# Minibinder design against a ribonuclease R winged-helix domain-containing protein

The target is a ribonuclease R winged-helix domain-containing protein from a marine sediment metagenome.

Target sequence: MNTREEIINLLSKNKEPLGAKRISSELKKTNANIRKILSNLYKEGKITRAGYGKYAVLSVNVLDKLNKSVNVNVNVLDELNKSVNVEDPEAKKLINKEIRKYRKAYLQKLKASDPEAYEKMKKARREYYKRWRAKNKDYNKKWLKEYHKKHPEKFREYQNRYWLGKAMLSDQKEGDK

Starting binder: QSLLDEILDKAMDMAEEGESPDDILDSLFESELYDDFMDENDDDEDEFPPALDFVRNFLKRLQ

Predicted structure:
Amino acid sequence: MNTREEIINLLSKNKEPLGAKRISSELKKTNANIRKILSNLYKEGKITRAGYGKYAVLSVNVLDKLNKSVNVNVNVLDELNKSVNVEDPEAKKLINKEIRKYRKAYLQKLKASDPEAYEKMKKARREYYKRWRAKNKDYNKKWLKEYHKKHPEKFREYQNRYWLGKAMLSDQKEGDK
Amino acid sequence: QSLLDEILDKAMDMAEEGESPDDILDSLFESELYDDFMDENDDDEDEFPPALDFVRNFLKRLQ
Repeated sequence: MNTREEIINLLSKNKEPLGAKRISSELKKTNANIRKILSNLYKEGKITRAGYGKYAVLSVNVLDKLNKSVNVNVNVLDELNKSVNVEDPEAKKLINKEIRKYRKAYLQKLKASDPEAYEKMKKARREYYKRWRAKNKDYNKKWLKEYHKKHPEKFREYQNRYWLGKAMLSDQKEGDK
Repeated sequence: QSLLDEILDKAMDMAEEGESPDDILDSLFESELYDDFMDENDDDEDEFPPALDFVRNFLKRLQ
């Protein structure tokens, strides 16, 4: 494994950005050699800067920024999620989980501070689902047929529950007269 | 008992209370139960709309 690969592996394993001094110490290489390799990796887009003299792979930089920020909006989260190229399944899970956490917190804050914007966001989300459904018309039809075949009793139970509930509401309305 | 079944049960509770499918889906999107489902399935953005769309189609088929 060459020094370039060792640097990428070290940056991928750590949960925070690292500088050349620490990387030099960990890999027992010269600081000058490490700085040169880091500069080349950055110019190639393989790593990103996370502060003065600190570097991270994109996934670690995203996690570090999310952990340190309380005001990341939904659009920033969507752009980060789309731009993340993570080969480590566990790192991908952590990033997706943190993104969902920040999205939920943002939506709760928006609902409290700007209800009109919150309603506009919900309408935009419904339009996104509509466009997605138009592109994916058959996706859930096959899945729903498979669910029905595997669990015919559960589907019947849910169907009975639905119509019994409607019947009980009709009886309650008559009784409330 | 799968997380999908728990999501369907919650959706049915809201439907029995008279909530519209759109309101049910908005509530599910923001729930911890849905977040747990997404975490368990380890899916990216392409799985996010499919789970909600399945619930929507399931509710419509019951009618």

All structures and binding effects reported here are computed; none come from measurements.

## 1. Pro49Leu

Binder Pro49, in helix 4, rests against target Tyr128 and Trp132. Under Pro49Leu, predicted binding is better, and the mutation is kept. Leucine retains these partners and adds Tyr129, probably filling the aromatic patch more completely.

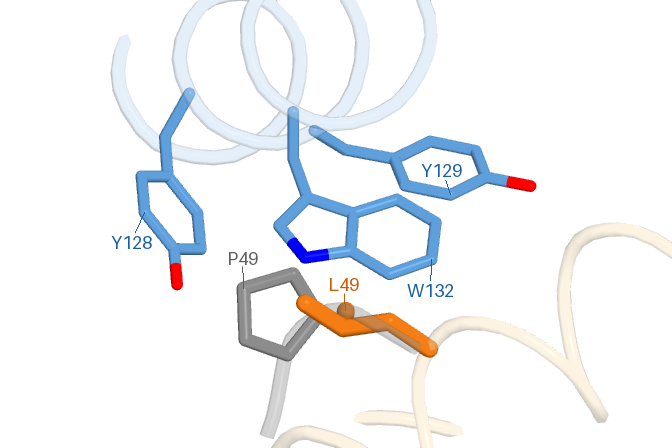
Pro49Leu beside target Tyr128, Tyr129 and Trp132, with the old side chain gray, the new one orange and target residues blue. Here and below, any dashes link polar atoms that lie close in one sampled model; the text goes by what most predictions agree on, which may be fewer bonds.

## 2. Asp13Asn + Asp39Asn + Leu62Tyr

Binder Asp13 forms a salt bridge with target Arg161, and Asp39 with Lys97 and Arg100; Leu62 touches Gln159 and Tyr162. Once these mutations are considered, binding is expected to stay about level with the best design so far, which stands. The asparagines hydrogen-bond to the arginines, while Tyr62 hydrogen-bonds to Gln159 and reaches Trp163. Gains there may offset the lost charge pairs.

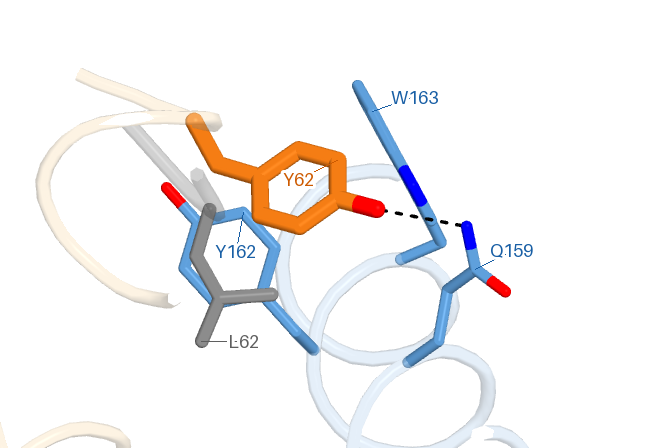
Leu62Tyr with target Gln159, Tyr162 and Trp163.

## 3. Met12Phe

Binder Met12, in helix 1, lies against target Tyr158 and Tyr162. The variant's predicted affinity comes out roughly even with the best design so far, so methionine stays. Phenylalanine touches only Tyr158, and its ring apparently adds little.

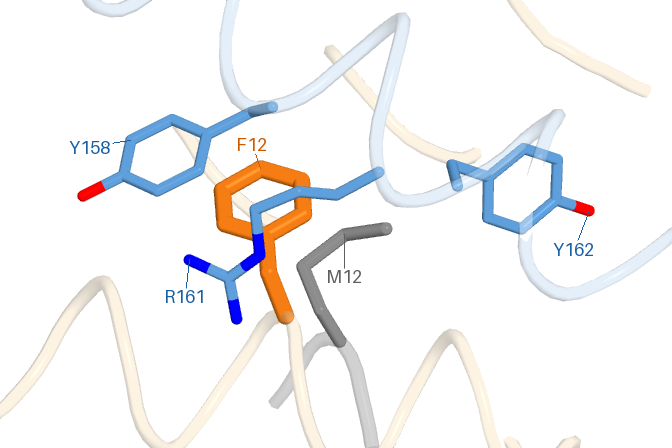
Met12Phe with target Tyr158, Arg161 and Tyr162.

## 4. Phe54Tyr

Binder Phe54, in helix 4, meets target Trp143, Leu144, Tyr147 and His148. The binder bearing Phe54Tyr is modelled to engage more tightly and becomes the best design so far. Tyrosine keeps Leu144 and Tyr147 but trades the others for Tyr158. No hydrogen bond appears, so the gain may come from reseating the ring.

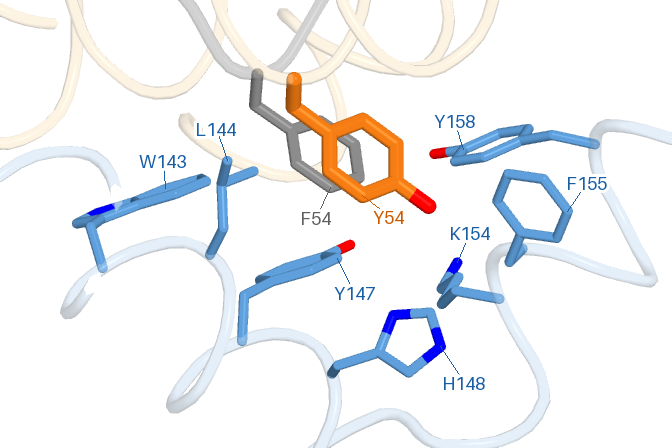
Phe54Tyr among target Trp143, Leu144, Tyr147, His148 and Tyr158.

## 5. Asp9Met + Asp26Gln + Asp53Trp

Binder Asp9 pairs with target Arg161, Asp26 with Arg125 and Arg126, and Asp53 with Arg133; Asp53 also hydrogen-bonds to Tyr129 and Asn140. This binder is predicted to bind far more weakly and is dropped. It cannot be placed reliably on the target. Stripping acids from such a basic surface is a plausible cause, as is tryptophan's bulk.

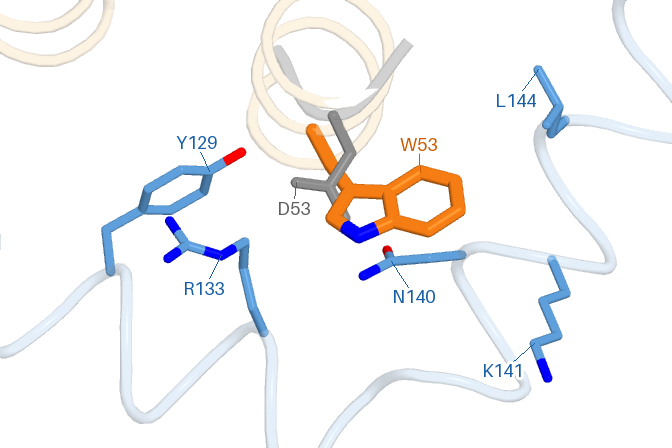
Asp53Trp near target Tyr129, Arg133 and Asn140.

## 6. Met12Lys + Ala15Val + Asp46Leu

Binder Met12 contacts target Tyr158, Ala15 grazes Tyr162, and Asp46 sits against Tyr139. With these mutations, the binder likely ranks far below the best design so far. Leu46 adds Trp132, but Val15 finds no stable partner and Lys12 merely brushes Arg161. Binder Asp13 and Glu16 lose their salt bridges to that arginine, which the added positive charge may disturb.

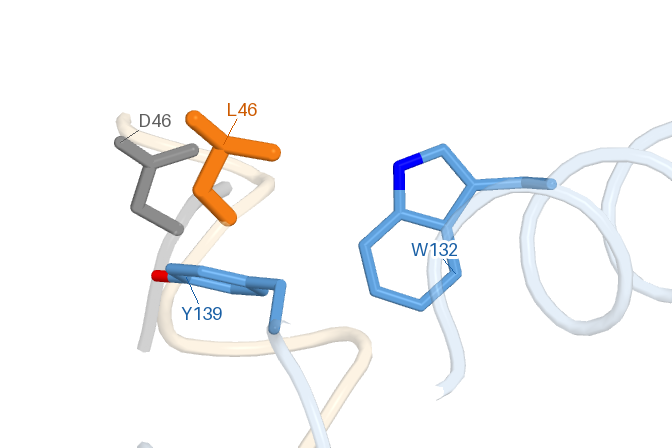
Asp46Leu with target Trp132 and Tyr139.

## 7. Met38Leu + Asp42Gly + Glu47Ala

Binder Met38 leans on target Arg100, loop residue Asp42 pairs with Lys93, and Glu47 hydrogen-bonds to Trp143. Under these mutations, predicted binding is worse. Leu38 preserves its contact, whereas Gly42 and Ala47 hold nothing steadily, making the lost acids the likelier cause.

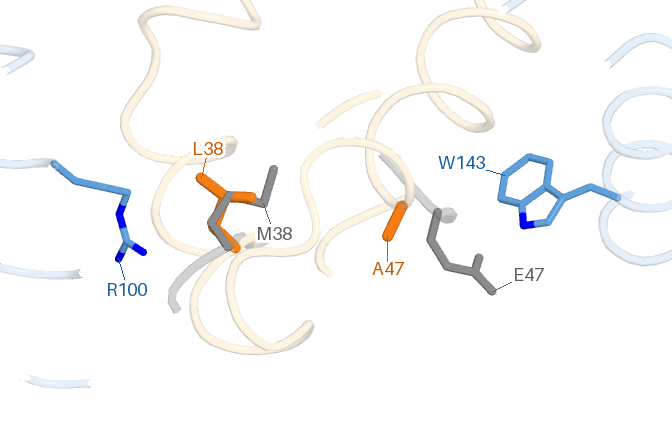
Met38Leu and Glu47Ala with target Arg100 and Trp143.

## 8. Glu16Asp

Binder Glu16, in helix 1, forms a salt bridge with target Arg161 and lies along both it and Tyr162. With aspartate here, binding is expected to decrease. The salt bridge survives but the packing does not, suggesting that charge pairing alone is insufficient.

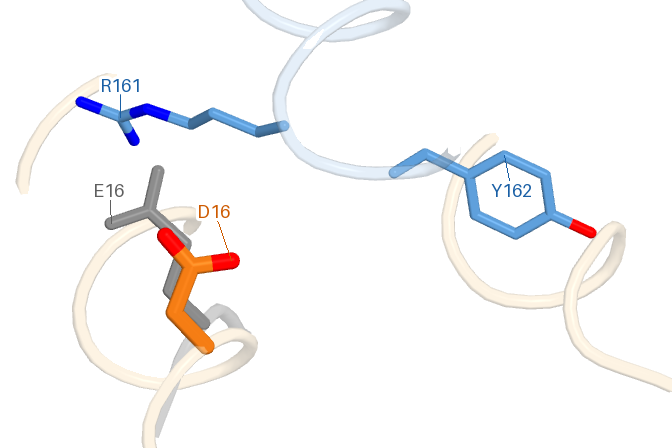
Glu16Asp with target Arg161 and Tyr162.

## 9. Ala15Gln + Asp39Asn

Binder Ala15 only skims target Tyr162, while Asp39, in helix 3, pairs with Arg100. The variant's predicted affinity comes out behind the best design so far. Gln15 settles against Tyr162 as binder Glu16 loses it, and Asn39 reduces the salt bridge to a hydrogen bond. Either could cost binding, though Asp39Asn was tolerated within design 2.

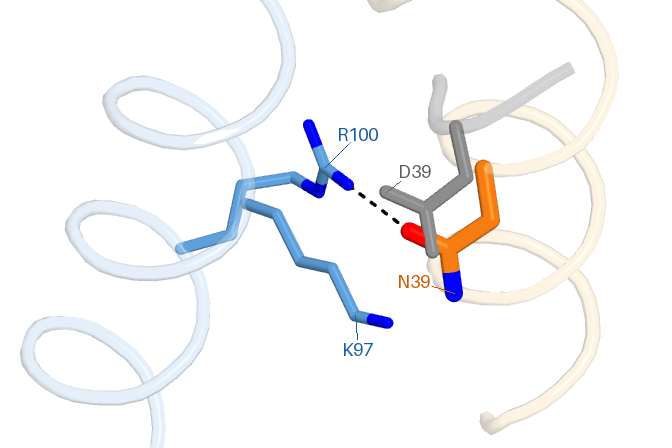
Asp39Asn with target Lys97 and Arg100.

## 10. Arg56Tyr

Binder Arg56, in helix 4, lies against target Arg133 despite their like charges. The binder bearing Arg56Tyr is modelled to engage less tightly, so arginine stays. Tyrosine keeps the contact and removes the apparent repulsion, so local contacts do not explain the loss. Elsewhere, binder Asp22 loses its salt bridge to target Arg126.

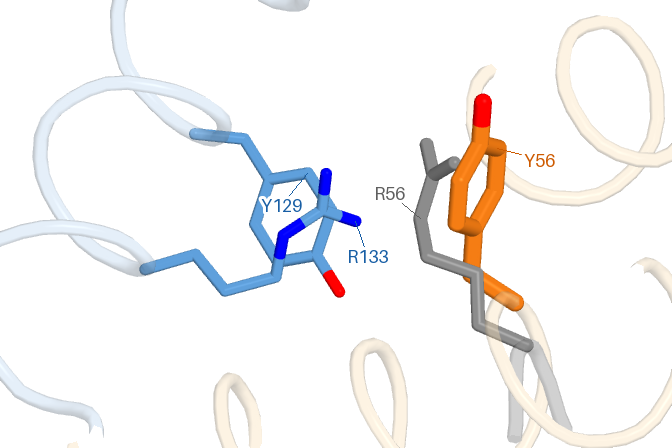
Arg56Tyr with target Tyr129 and Arg133.

## 11. Phe58Tyr

Binder Phe58, in helix 4, nestles among target Phe155, Tyr158, Gln159 and Tyr162. This variant is predicted to bind far more weakly than the best design so far. Tyrosine hydrogen-bonds to the Tyr158 backbone but leaves Phe155 and Gln159. This largely aromatic site seems to accommodate a polar group poorly.

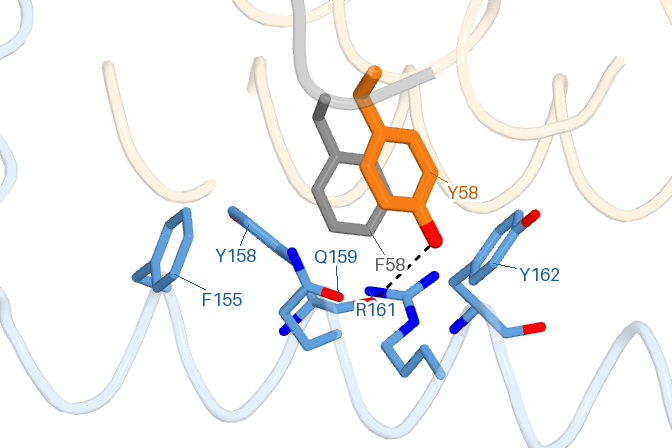
Phe58Tyr among target Phe155, Tyr158, Gln159 and Tyr162.

## 12. Met12Tyr + Asp53Leu

Binder Met12 touches target Tyr158, and Asp53 makes polar links to Tyr129, Arg133 and Asn140. With these mutations, the binder likely ranks far below the best design so far. As in design 5, no trustworthy binding mode emerges. Phenylalanine was tolerated at position 12, so suspicion falls on losing Asp53, although that change is not isolated.

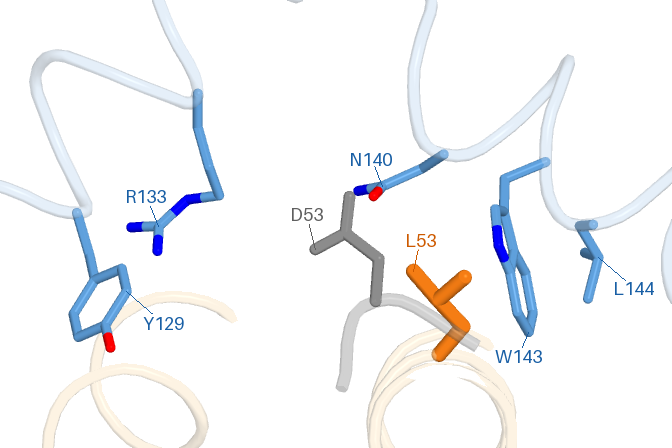
Asp53Leu near target Tyr129, Arg133 and Asn140.

## 13. Leu8Met + Asp43Glu + Pro50Thr

Binder Leu8 contacts target Tyr147 and Tyr158, loop residue Asp43 engages Asn96 and Arg100, and Pro50 touches Trp132 and Trp143. Under these mutations, predicted binding is better, and all are carried forward. Met8 keeps only Tyr158 and Thr50 only Trp143, while Glu43 retains the Arg100 salt bridge and extends to Lys93 and Lys97. Its reach may help, but the credit cannot be divided.

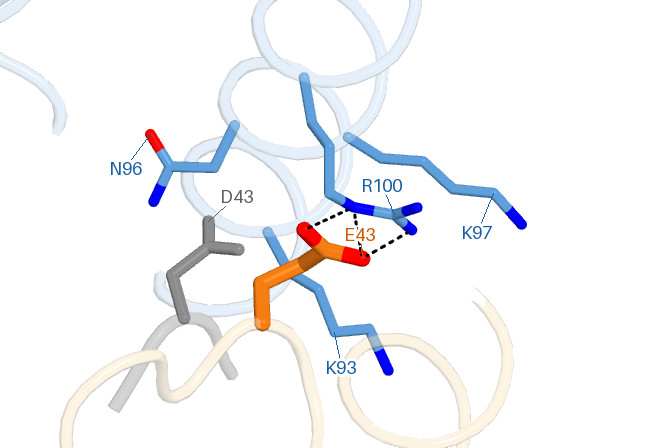
Asp43Glu with target Lys93, Asn96, Lys97 and Arg100.

## 14. Ala15Thr + Glu43Asp + Phe58Lys

Binder Ala15 brushes target Tyr162, Glu43 spans Lys93 to Arg100, and Phe58 meets Phe155, Tyr158 and Gln159. Once these mutations are considered, binding is expected to decrease relative to the best design so far. Thr15 gains firmer contact with Tyr162, but Asp43 loses the lysines and Lys58 keeps only Phe155. Both losses plausibly contribute.

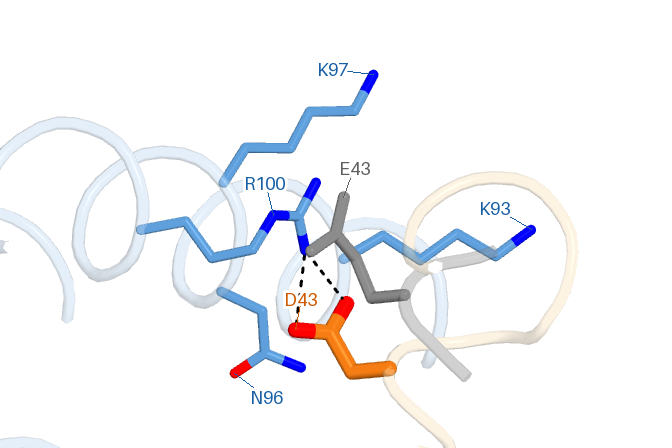
Glu43Asp with target Lys93, Asn96, Lys97 and Arg100.

## 15. Asp26Asn + Asp53Thr + Phe58Tyr

Binder Asp26, in helix 2, bridges target Arg125 and Arg126; Asp53 contacts Tyr129 and Asn140; Phe58 occupies its aromatic site. The variant's predicted affinity comes out far behind the best design so far. Thr53 and Tyr58 make new hydrogen bonds, but Asn26 forms no salt bridge, and binder Asp22 and Asp23 lose theirs to Arg126. Phe58Tyr was very costly alone and could explain much of this.

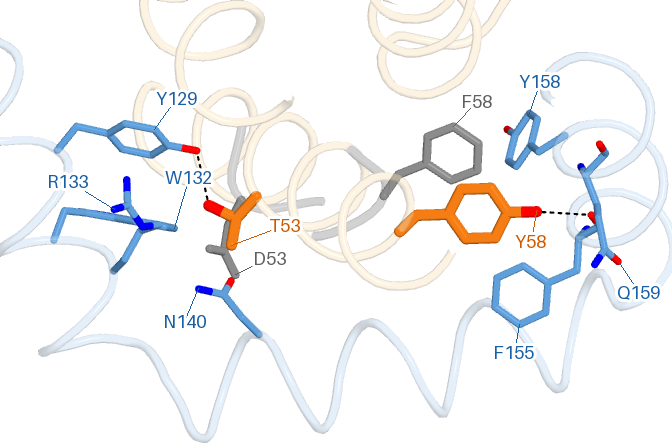
Asp53Thr and Phe58Tyr with target Tyr129, Arg133, Asn140, Phe155, Tyr158 and Gln159.

## 16. Glu16Asn + Asn57His

Binder Glu16 pairs with target Arg161, and Asn57 makes only glancing contact with Leu144. The binder bearing both mutations is modelled to engage more tightly and becomes the best design so far. Asn16 gives up the salt bridge, hydrogen-bonds to the Tyr162 backbone and lies against Tyr162, Lys166 and Leu169. His57 has no lasting partner, so Asn16 is the likelier contributor. Unlike the similarly sized aspartate of design 8, it can donate a side-chain hydrogen bond.

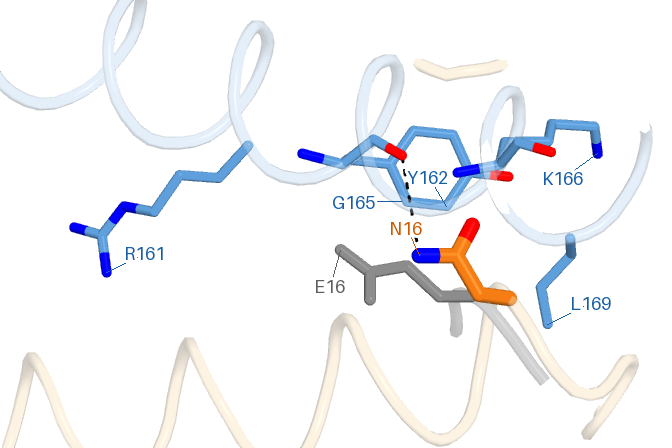
Glu16Asn with target Arg161, Tyr162, Lys166 and Leu169.

## 17. Met12Ile + Leu49Phe

Binder Met12 now touches target Tyr158, Arg161 and Tyr162, while Leu49 covers Tyr128, Tyr129 and Trp132. This variant is predicted to bind about as strongly as the best design so far and is not adopted. Both replacements keep the same neighbors, suggesting some latitude in hydrophobic shape.

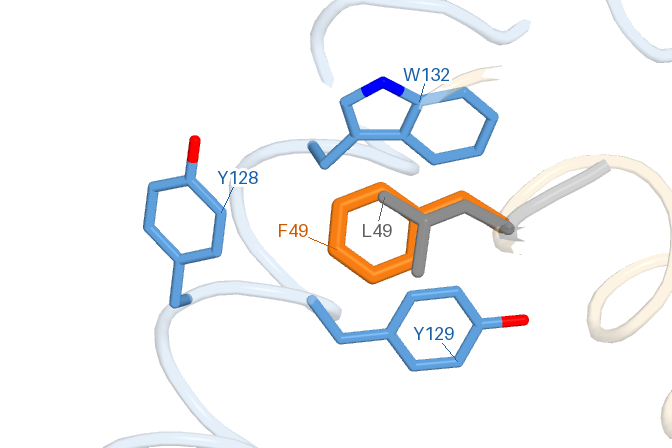
Leu49Phe with target Tyr128, Tyr129 and Trp132.

## The best design and what the predictions favor

Design 16 is the best overall, carrying Leu8Met + Glu16Asn + Asp43Glu + Pro49Leu + Pro50Thr + Phe54Tyr + Asn57His. It is predicted to bind far better than the starting binder, through a confidently modelled interface.

Final binder: QSLLDEIMDKAMDMANEGESPDDILDSLFESELYDDFMDENDEDEDEFLTALDYVRHFLKRLQ

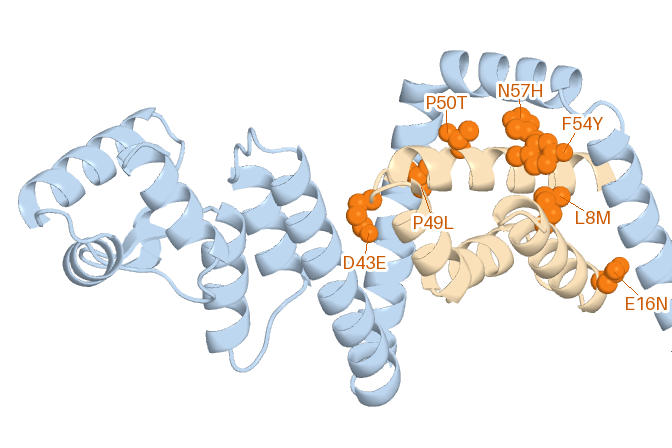
The final complex, with the target pale blue, the binder pale orange and side chains that differ from the start as orange spheres.

The predictions favor hydrophobic and aromatic side chains against the target's aromatic patches. Leucine, or probably phenylalanine, suits binder position 49 against target Tyr128, Tyr129 and Trp132. Tyrosine suits position 54 beside Leu144, Tyr147 and Tyr158, while position 58 prefers phenylalanine against Phe155 and Tyr158. Position 12 accepts several nonpolar shapes.

They also favor acids facing the target's basic residues: binder Asp9 at Arg161, Asp22, Asp23, Asp26 and Glu30 at Arg125 or Arg126, and Asp35, Asp39 and Glu43 around Arg100. Asp53 looks worth preserving, since every design replacing it fares far worse. At position 16, asparagine reaching the target's Tyr162 backbone appears preferable to an acid. These polar preferences rest mostly on modelled contacts and combined mutations.

The predictions disfavor Phe58Tyr most clearly, along with Glu16Asp and Arg56Tyr. Combinations that remove several acids, place lysine at position 12 or 58, or enlarge Ala15 also tend to lose. A new hydrogen bond or a relieved like-charge contact does not by itself ensure better predicted binding.